# Substitutions in a minibinder against a bacterial four helix bundle protein

The starting design is a 77-residue minibinder that lays its third and fourth helices across a helical face of its target, a bacterial four helix bundle protein.

Target sequence: MRRRTKQAALRIIRLFQQLPRTGEASVLGKQLLRASTSVAANFRAACRGRSSAEWYAKLCIGVEEADETLFWLELLGDANIFSKARLANLEQEYKEIVSILASIRKKAKAKS

Starting binder sequence: GDRRLLRILQRILAGPEIDMKALRRHLKDMEEFGKTDEFGKKLAEVVEVAIKKKNPIIARTVLEKLAKRIKKVIRRQ

Modelled complex:
Amino acid sequence: MRRRTKQAALRIIRLFQQLPRTGEASVLGKQLLRASTSVAANFRAACRGRSSAEWYAKLCIGVEEADETLFWLELLGDANIFSKARLANLEQEYKEIVSILASIRKKAKAKS
Amino acid sequence: GDRRLLRILQRILAGPEIDMKALRRHLKDMEEFGKTDEFGKKLAEVVEVAIKKKNPIIARTVLEKLAKRIKKVIRRQ
Repeated sequence: MRRRTKQAALRIIRLFQQLPRTGEASVLGKQLLRASTSVAANFRAACRGRSSAEWYAKLCIGVEEADETLFWLELLGDANIFSKARLANLEQEYKEIVSILASIRKKAKAKS
Repeated sequence: GDRRLLRILQRILAGPEIDMKALRRHLKDMEEFGKTDEFGKKLAEVVEVAIKKKNPIIARTVLEKLAKRIKKVIRRQ
């Protein structure tokens, strides 16, 4: 999962580099970049945590940031900045990341 | 407060087309919500973009998310 969330963030960075220089693309792109890199950073922090409370807290942030990443991808498509087809594989990857992180979080809460 | 803003957004969303003049009238209320909710702040910024670009598709998508966010905040107390 650490490598997967990092690789997904790298795909977002490459997408960001291809954004047009319009006001709406800049706003949406900055939010997308922040949220996606935060997923990777927070999951890495969760893995390096020394307590179940820290593990759970970082997982919660990771799930929220992954869901936010999906939302920014949806808006890029709705704004017709990129086609929905161009975004589909990256959207699917973040749907899977949300699902996996949410499952891990649920197990972490149940073990308390 | 937050419940009043939620009712305003729900009314705007209930129409077949987004009333962009109503969005402009209530932008400050959305920004006020964003003073205490970081995600709400981001959504309010995108509403302003949707108004400037006269893009009702962006507006509807953002308002739907903002309404859901306000409901979550209200339930938290």

The binder's Leu43, Val46, Ile58 and Val62 cover a hydrophobic patch built around the target's Leu28, Phe71, Trp72 and Leu75. Binder lysines reach the largely acidic rim, at target Glu24, Asp67 and Glu68. All structures and outcomes here are computed predictions, and none has been measured in a laboratory. Each trial alters the baseline, meaning the best binder so far, and is compared with it.

## Trial 1: p.Lys42Val/p.Val49Gly

Binder Lys42 lies against target Gln31, Arg34 and Trp72 and forms a salt bridge with Glu68, while binder Val49 meets target Glu24 and Val27. Shortening both is expected to hurt. The variant cannot be placed reliably, but the loss of a charge pair and of packing surface is a plausible cause.

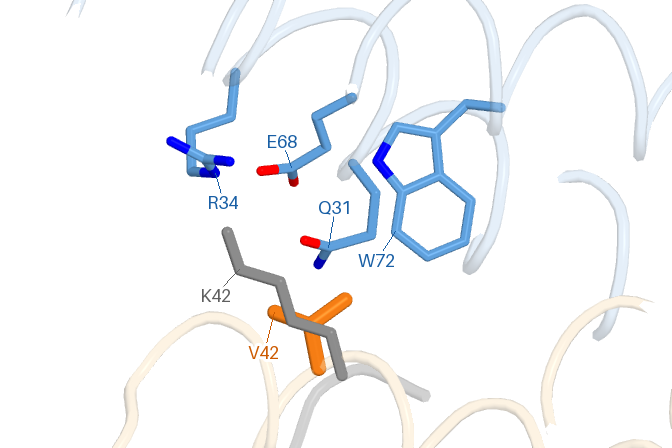
Binder p.Lys42Val, with the old side chain in gray, the new one in orange, and target Gln31, Arg34, Glu68 and Trp72 in blue. Here and below, any dashes link polar atoms that lie close in one sampled model; the text counts only contacts that most of the models share.

## Trial 2: p.Lys42Gln/p.Lys65His

Binder Lys42 pairs with target Glu68, and binder Lys65 pairs with target Asp67 while resting on Phe71. These substitutions are expected to reduce affinity. No dependable pose emerges; removing two positive charges may weaken attraction to the acidic rim, though their effects cannot be separated.

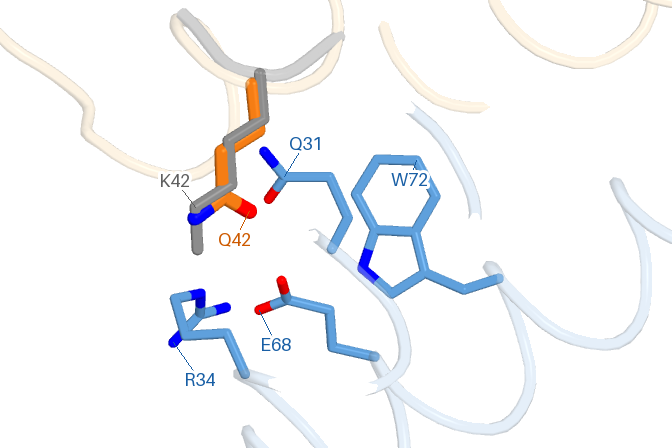
Binder p.Lys42Gln beside target Gln31, Arg34, Glu68 and Trp72.

## Trial 3: p.Leu43Gly/p.Glu45Trp

The binder's Leu43 sits against target Phe71, whereas its Glu45 only grazes target Gln31. Together the changes are expected to hurt. The new contacts are uncertain, but glycine offers the aromatic ring no side chain and tends to destabilize helices, either of which could contribute.

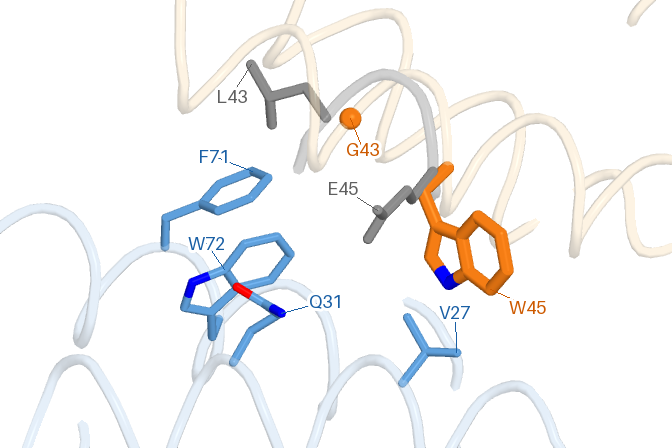
Binder p.Leu43Gly/p.Glu45Trp with target Val27, Gln31, Phe71 and Trp72.

## Trial 4: p.Lys42Arg/p.Lys65Glu

The binder lysines paired with target Glu68 and Asp67 become arginine and glutamate, respectively. This is expected to enhance affinity greatly, and both substitutions enter the baseline.

Binder Arg42 keeps the lysine's partners. Binder Glu65 still touches target Phe71 but now faces Asp67 with a like charge. Elsewhere, binder Phe39 gains contact with target Phe71 and Trp72, and binder Arg69 forms a salt bridge with target Glu64. Arginine's broad, flat guanidinium group may seat the helices better, although neither substitution is tested alone.

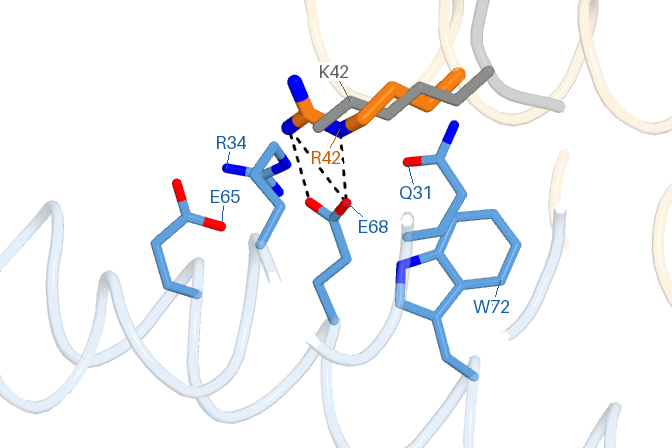
Binder p.Lys42Arg among target Gln31, Arg34, Glu65, Glu68 and Trp72.

## Trial 5: p.Arg42Lys/p.Ile57Ala

Binder Arg42, the partner of target Glu68, reverts to lysine, and binder Ile57, which leans on target Asp78, shrinks to alanine. The pair is expected to hurt severely. The lysine retains the salt bridge but no longer packs against target Arg34, and the alanine scarcely reaches Asp78. Binder Phe39 also leaves target Trp72, and binder Arg69 leaves target Glu64, suggesting a wider loosening.

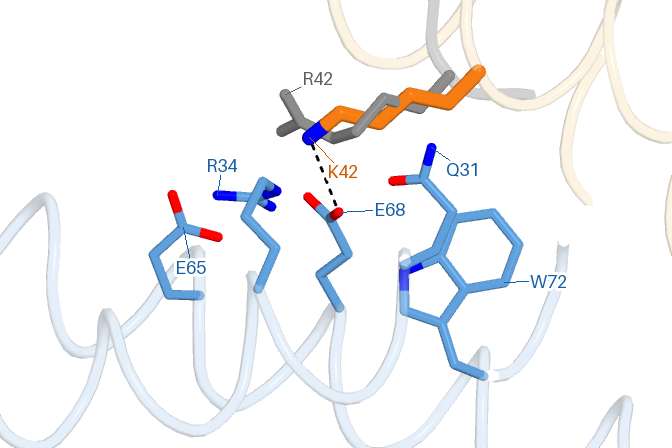
Binder p.Arg42Lys near target Gln31, Arg34, Glu68 and Trp72.

## Trial 6: p.Arg42Lys/p.Lys52Ser

The same reversion beside target Glu68 now accompanies a change at binder Lys52, which has no stable target contact. A large reduction in affinity is again expected. Binder Ser52 makes no lasting contact either, while packing against target Arg34 and the bridge to target Glu64 disappear once more. The shared pattern points to a preference for arginine at binder position 42, without strictly isolating it.

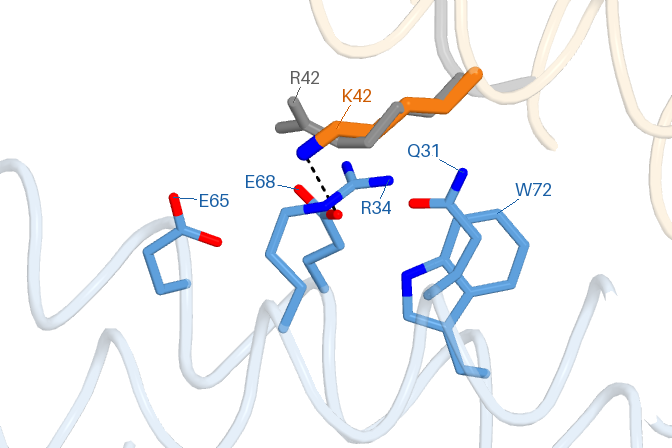
Target Gln31, Arg34, Glu68 and Trp72 around binder p.Arg42Lys.

## Trial 7: p.Phe39Ser/p.Ile58Lys

Binder Phe39 covers target Glu68, Phe71 and Trp72, and binder Ile58 nestles against target Glu24, Leu75 and Ala79. Making both polar is expected to reduce affinity sharply. The binder has no convincing placement, probably because serine and lysine are poor replacements on these partly hydrophobic surfaces.

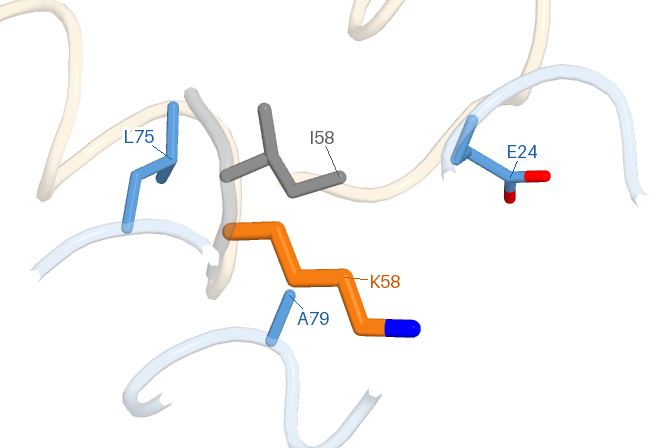
Binder p.Ile58Lys, superimposed on the baseline pose, with target Glu24, Leu75 and Ala79.

## Trial 8: p.Arg42Tyr/p.Ile57Asn

Tyrosine replaces the binder arginine that bridges to target Glu68, and asparagine replaces the isoleucine against target Asp78. The combination is expected to hurt greatly. Its contacts cannot be assigned with confidence, but uncharged tyrosine cannot keep the salt bridge, which may be part of the cost.

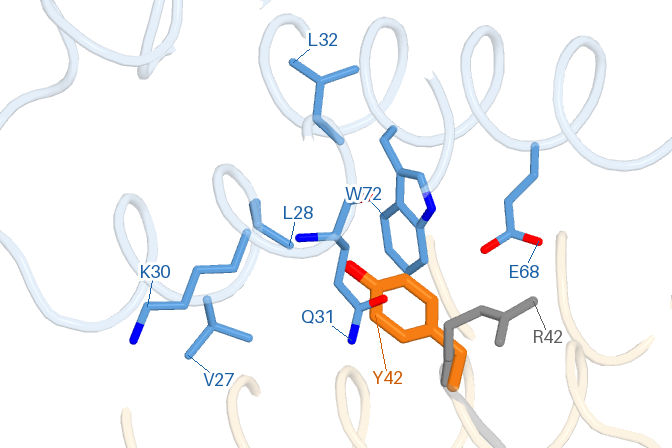
Binder p.Arg42Tyr, overlaid on the baseline pose, with target residues including Leu28, Gln31, Glu68 and Trp72.

## Trial 9: p.Phe39Ile

Binder Phe39, in contact with target Glu68, Phe71 and Trp72, now changes alone. Isoleucine is expected to reduce affinity steeply. It only brushes target Glu64 and Glu68; binder Arg42 also loses target Trp72, and binder Arg69 its bridge to Glu64. Hydrophobicity alone appears insufficient here, perhaps because the shorter, branched chain lacks the ring's reach.

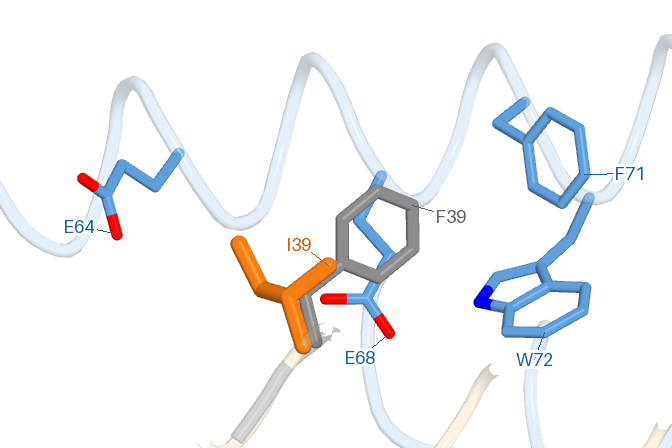
Binder p.Phe39Ile facing target Glu64, Glu68, Phe71 and Trp72.

## Trial 10: p.Val62Thr

Binder Val62, which rests on target Leu75, exchanges a methyl group for a hydroxyl. The substitution is expected to help and is carried forward. Threonine touches target Phe71 and Leu75 only lightly, so the contacts do not explain the gain.

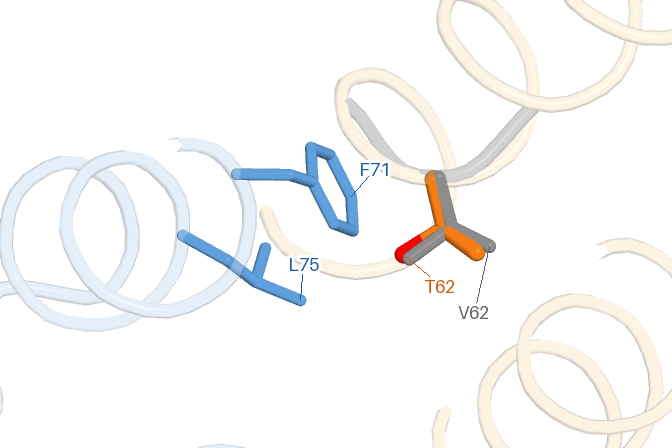
Binder p.Val62Thr next to target Phe71 and Leu75.

## Trial 11: p.Leu43Ser/p.Arg76Glu

In this baseline, binder Leu43 contacts target Phe71 and binder Arg76 pairs with target Glu64. Replacing them is expected to hurt badly. Neither new residue holds a target contact, binder Arg42 leaves target Trp72, and binder Thr61 loses its hydrogen bond to target Asp78. Both lost packing and reversed charge could be responsible.

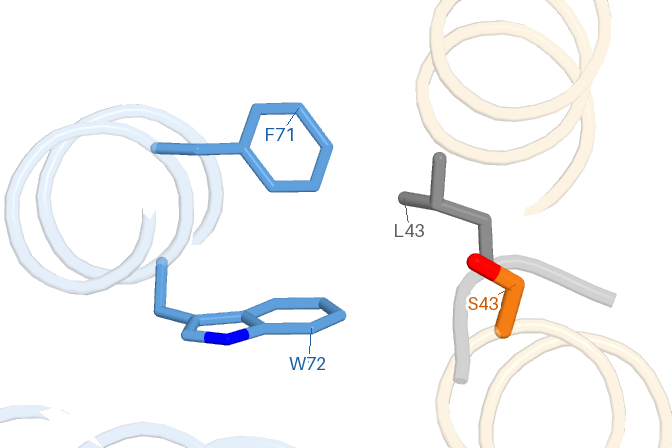
Binder p.Leu43Ser opposite target Phe71 and Trp72.

## Trial 12: p.Phe39Tyr/p.Lys53Arg

Binder Phe39 spans target Glu68, Phe71 and Trp72, while binder Lys53 lies along target Glu24. Predicted affinity is essentially unchanged, and the baseline stays. The tyrosine keeps only Glu68, and binder Arg42 loses Trp72, but the new arginine forms a salt bridge with Glu24. Either both changes are tolerated or a gain offsets a loss.

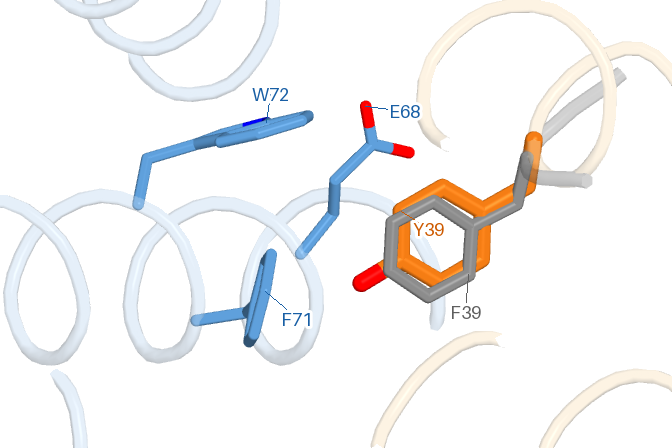
Binder p.Phe39Tyr with target Glu68, Phe71 and Trp72.

## Trial 13: p.Arg42Trp/p.Arg69Tyr

Aromatic residues replace binder Arg42, paired with target Glu68, and binder Arg69, here just within reach of target Glu64. They are expected to reduce affinity greatly. No reliable arrangement is found, plausibly because bulky neutral rings suit these acidic neighbours less than flexible cations do.

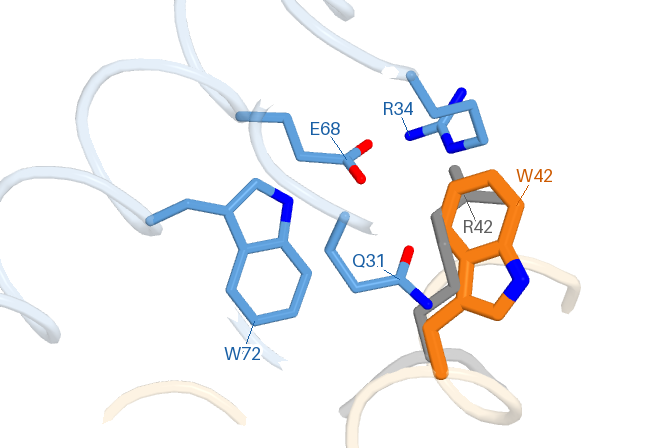
Binder p.Arg42Trp amid target Gln31, Arg34, Glu68 and Trp72.

## Trial 14: p.Glu45Asp/p.Glu65Ala

Binder Glu45 skims target Gln31, and binder Glu65 rests on target Phe71 near the like charge of Asp67. Trimming both is expected to hurt. The aspartate has no steady partner, while the alanine keeps Phe71 and removes the charge conflict. These changes offer no clear reason for the loss.

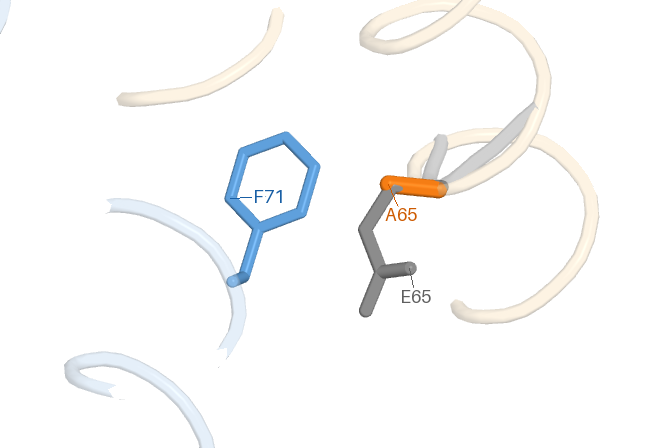
Binder p.Glu65Ala beside target Phe71.

## Trial 15: p.Lys53Glu

The charge of binder Lys53, which adjoins target Glu24, is reversed. This substitution is expected to reduce affinity. The glutamate stays against Glu24, which binder Asn55 now also touches, and repulsion between the neighbouring carboxylates is the likely penalty.

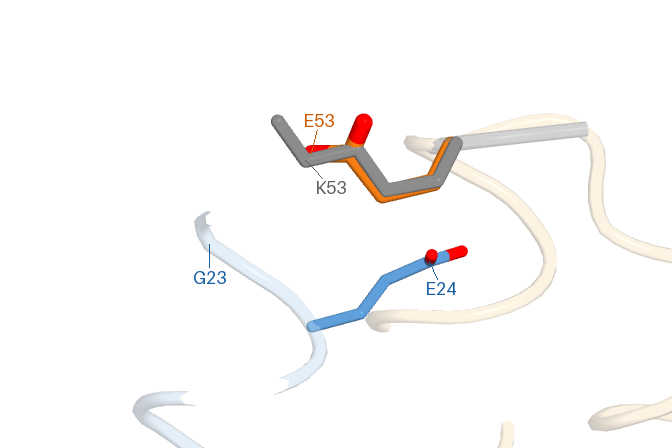
Binder p.Lys53Glu near target Gly23 and Glu24.

## Trial 16: p.Val49Phe/p.Thr61Arg

Binder Val49 meets target Glu24 and Val27; binder Thr61 contacts target Phe71 and Leu75 and hydrogen bonds to Asp78. Enlarging both is expected to enhance affinity, and the variant becomes the baseline.

The phenylalanine keeps valine's partners and extends to target Gly23. The arginine lies against target Leu75 and forms salt bridges with Glu74 and Asp78. These additions apparently outweigh lost packing, including that of binder Arg42 on target Trp72 and binder Lys53 on target Glu24, though each substitution's share is unknown.

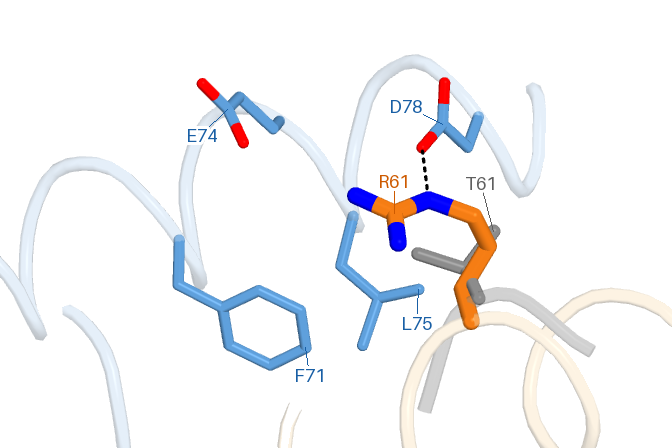
Binder p.Thr61Arg with target Phe71, Glu74, Leu75 and Asp78.

## Trial 17: p.Glu45Asp

Binder Glu45, in marginal contact with target Gln31, is shortened on its own. No appreciable change in affinity is expected, so the baseline keeps glutamate. Aspartate makes no persistent contact, suggesting that the original touch contributes little.

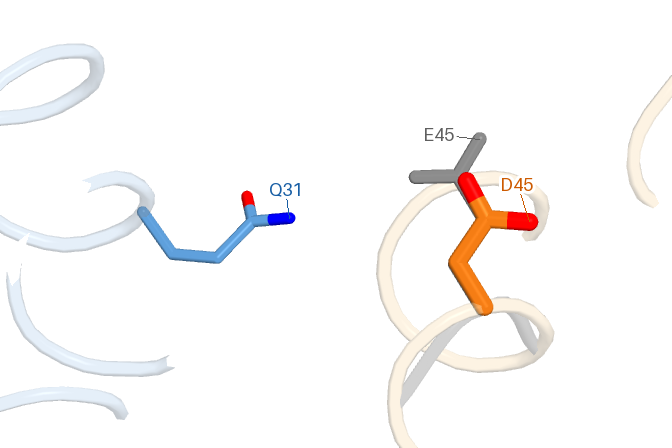
Binder p.Glu45Asp and target Gln31.

## Trial 18: p.Glu65Ala

Binder Glu65, still against target Phe71 and close to Asp67, becomes alanine. The change is expected to be neutral and is not kept. Alanine retains Phe71, and relief of repulsion may be balanced by binder Arg61 losing its bridge to target Glu74. Why this and p.Glu45Asp are predicted to hurt together in trial 14 is unresolved, since that baseline differs.

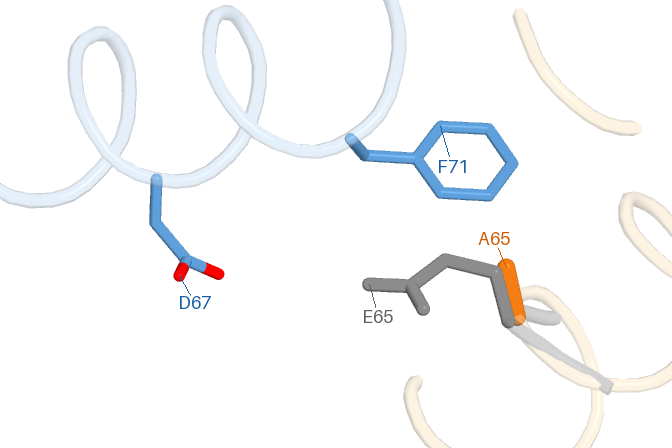
Target Phe71 alongside binder p.Glu65Ala.

## The final design: p.Lys42Arg/p.Val49Phe/p.Thr61Arg/p.Val62Thr/p.Lys65Glu

The best design overall comes from trial 16. Its interface is modelled with confidence, and its substitutions together are expected to enhance affinity greatly over the starting design.

Final binder sequence: GDRRLLRILQRILAGPEIDMKALRRHLKDMEEFGKTDEFGKRLAEVVEFAIKKKNPIIARRTLEELAKRIKKVIRRQ

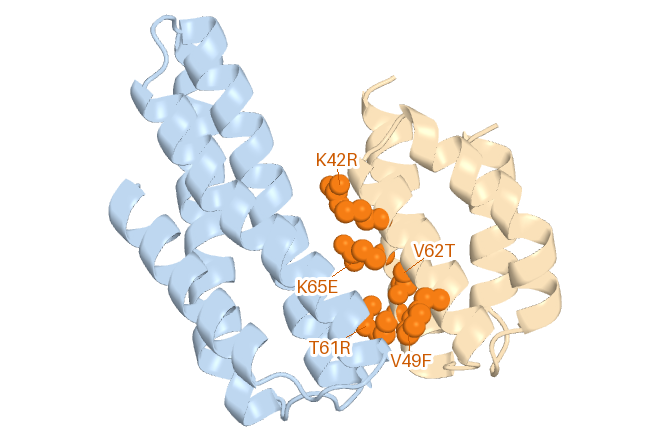
The whole final complex, with the target in pale blue, the binder in pale orange and side chains that differ from the start as orange spheres.

## What the target wants from a binder

The predictions favor hydrophobic cover over the target's Leu28, Phe71, Trp72 and Leu75, supplied by binder Phe39, Leu43, Val46 and Ile58. The case for an aromatic ring at position 39 is the most direct; positions 43 and 58 change only in pairs, and 46 is untested. Threonine is preferred to valine at binder position 62, for unclear reasons.

Around this centre, they favor binder arginines facing target acids: Arg42 to Glu68, Arg69 and Arg76 to Glu64, and Arg61 to Glu74 and Asp78, the last introduced together with binder Phe49 over target Gly23 and Val27. Not every acid needs a partner, since binder position 65 accepts glutamate or alanine beside target Asp67.

On the binder, the predictions disfavor isoleucine at 39 and glutamate at 53. They also disfavor the tested combinations that replace Arg42, even with lysine, that shrink Leu43, or that put lysine at 58 or glutamate at 76.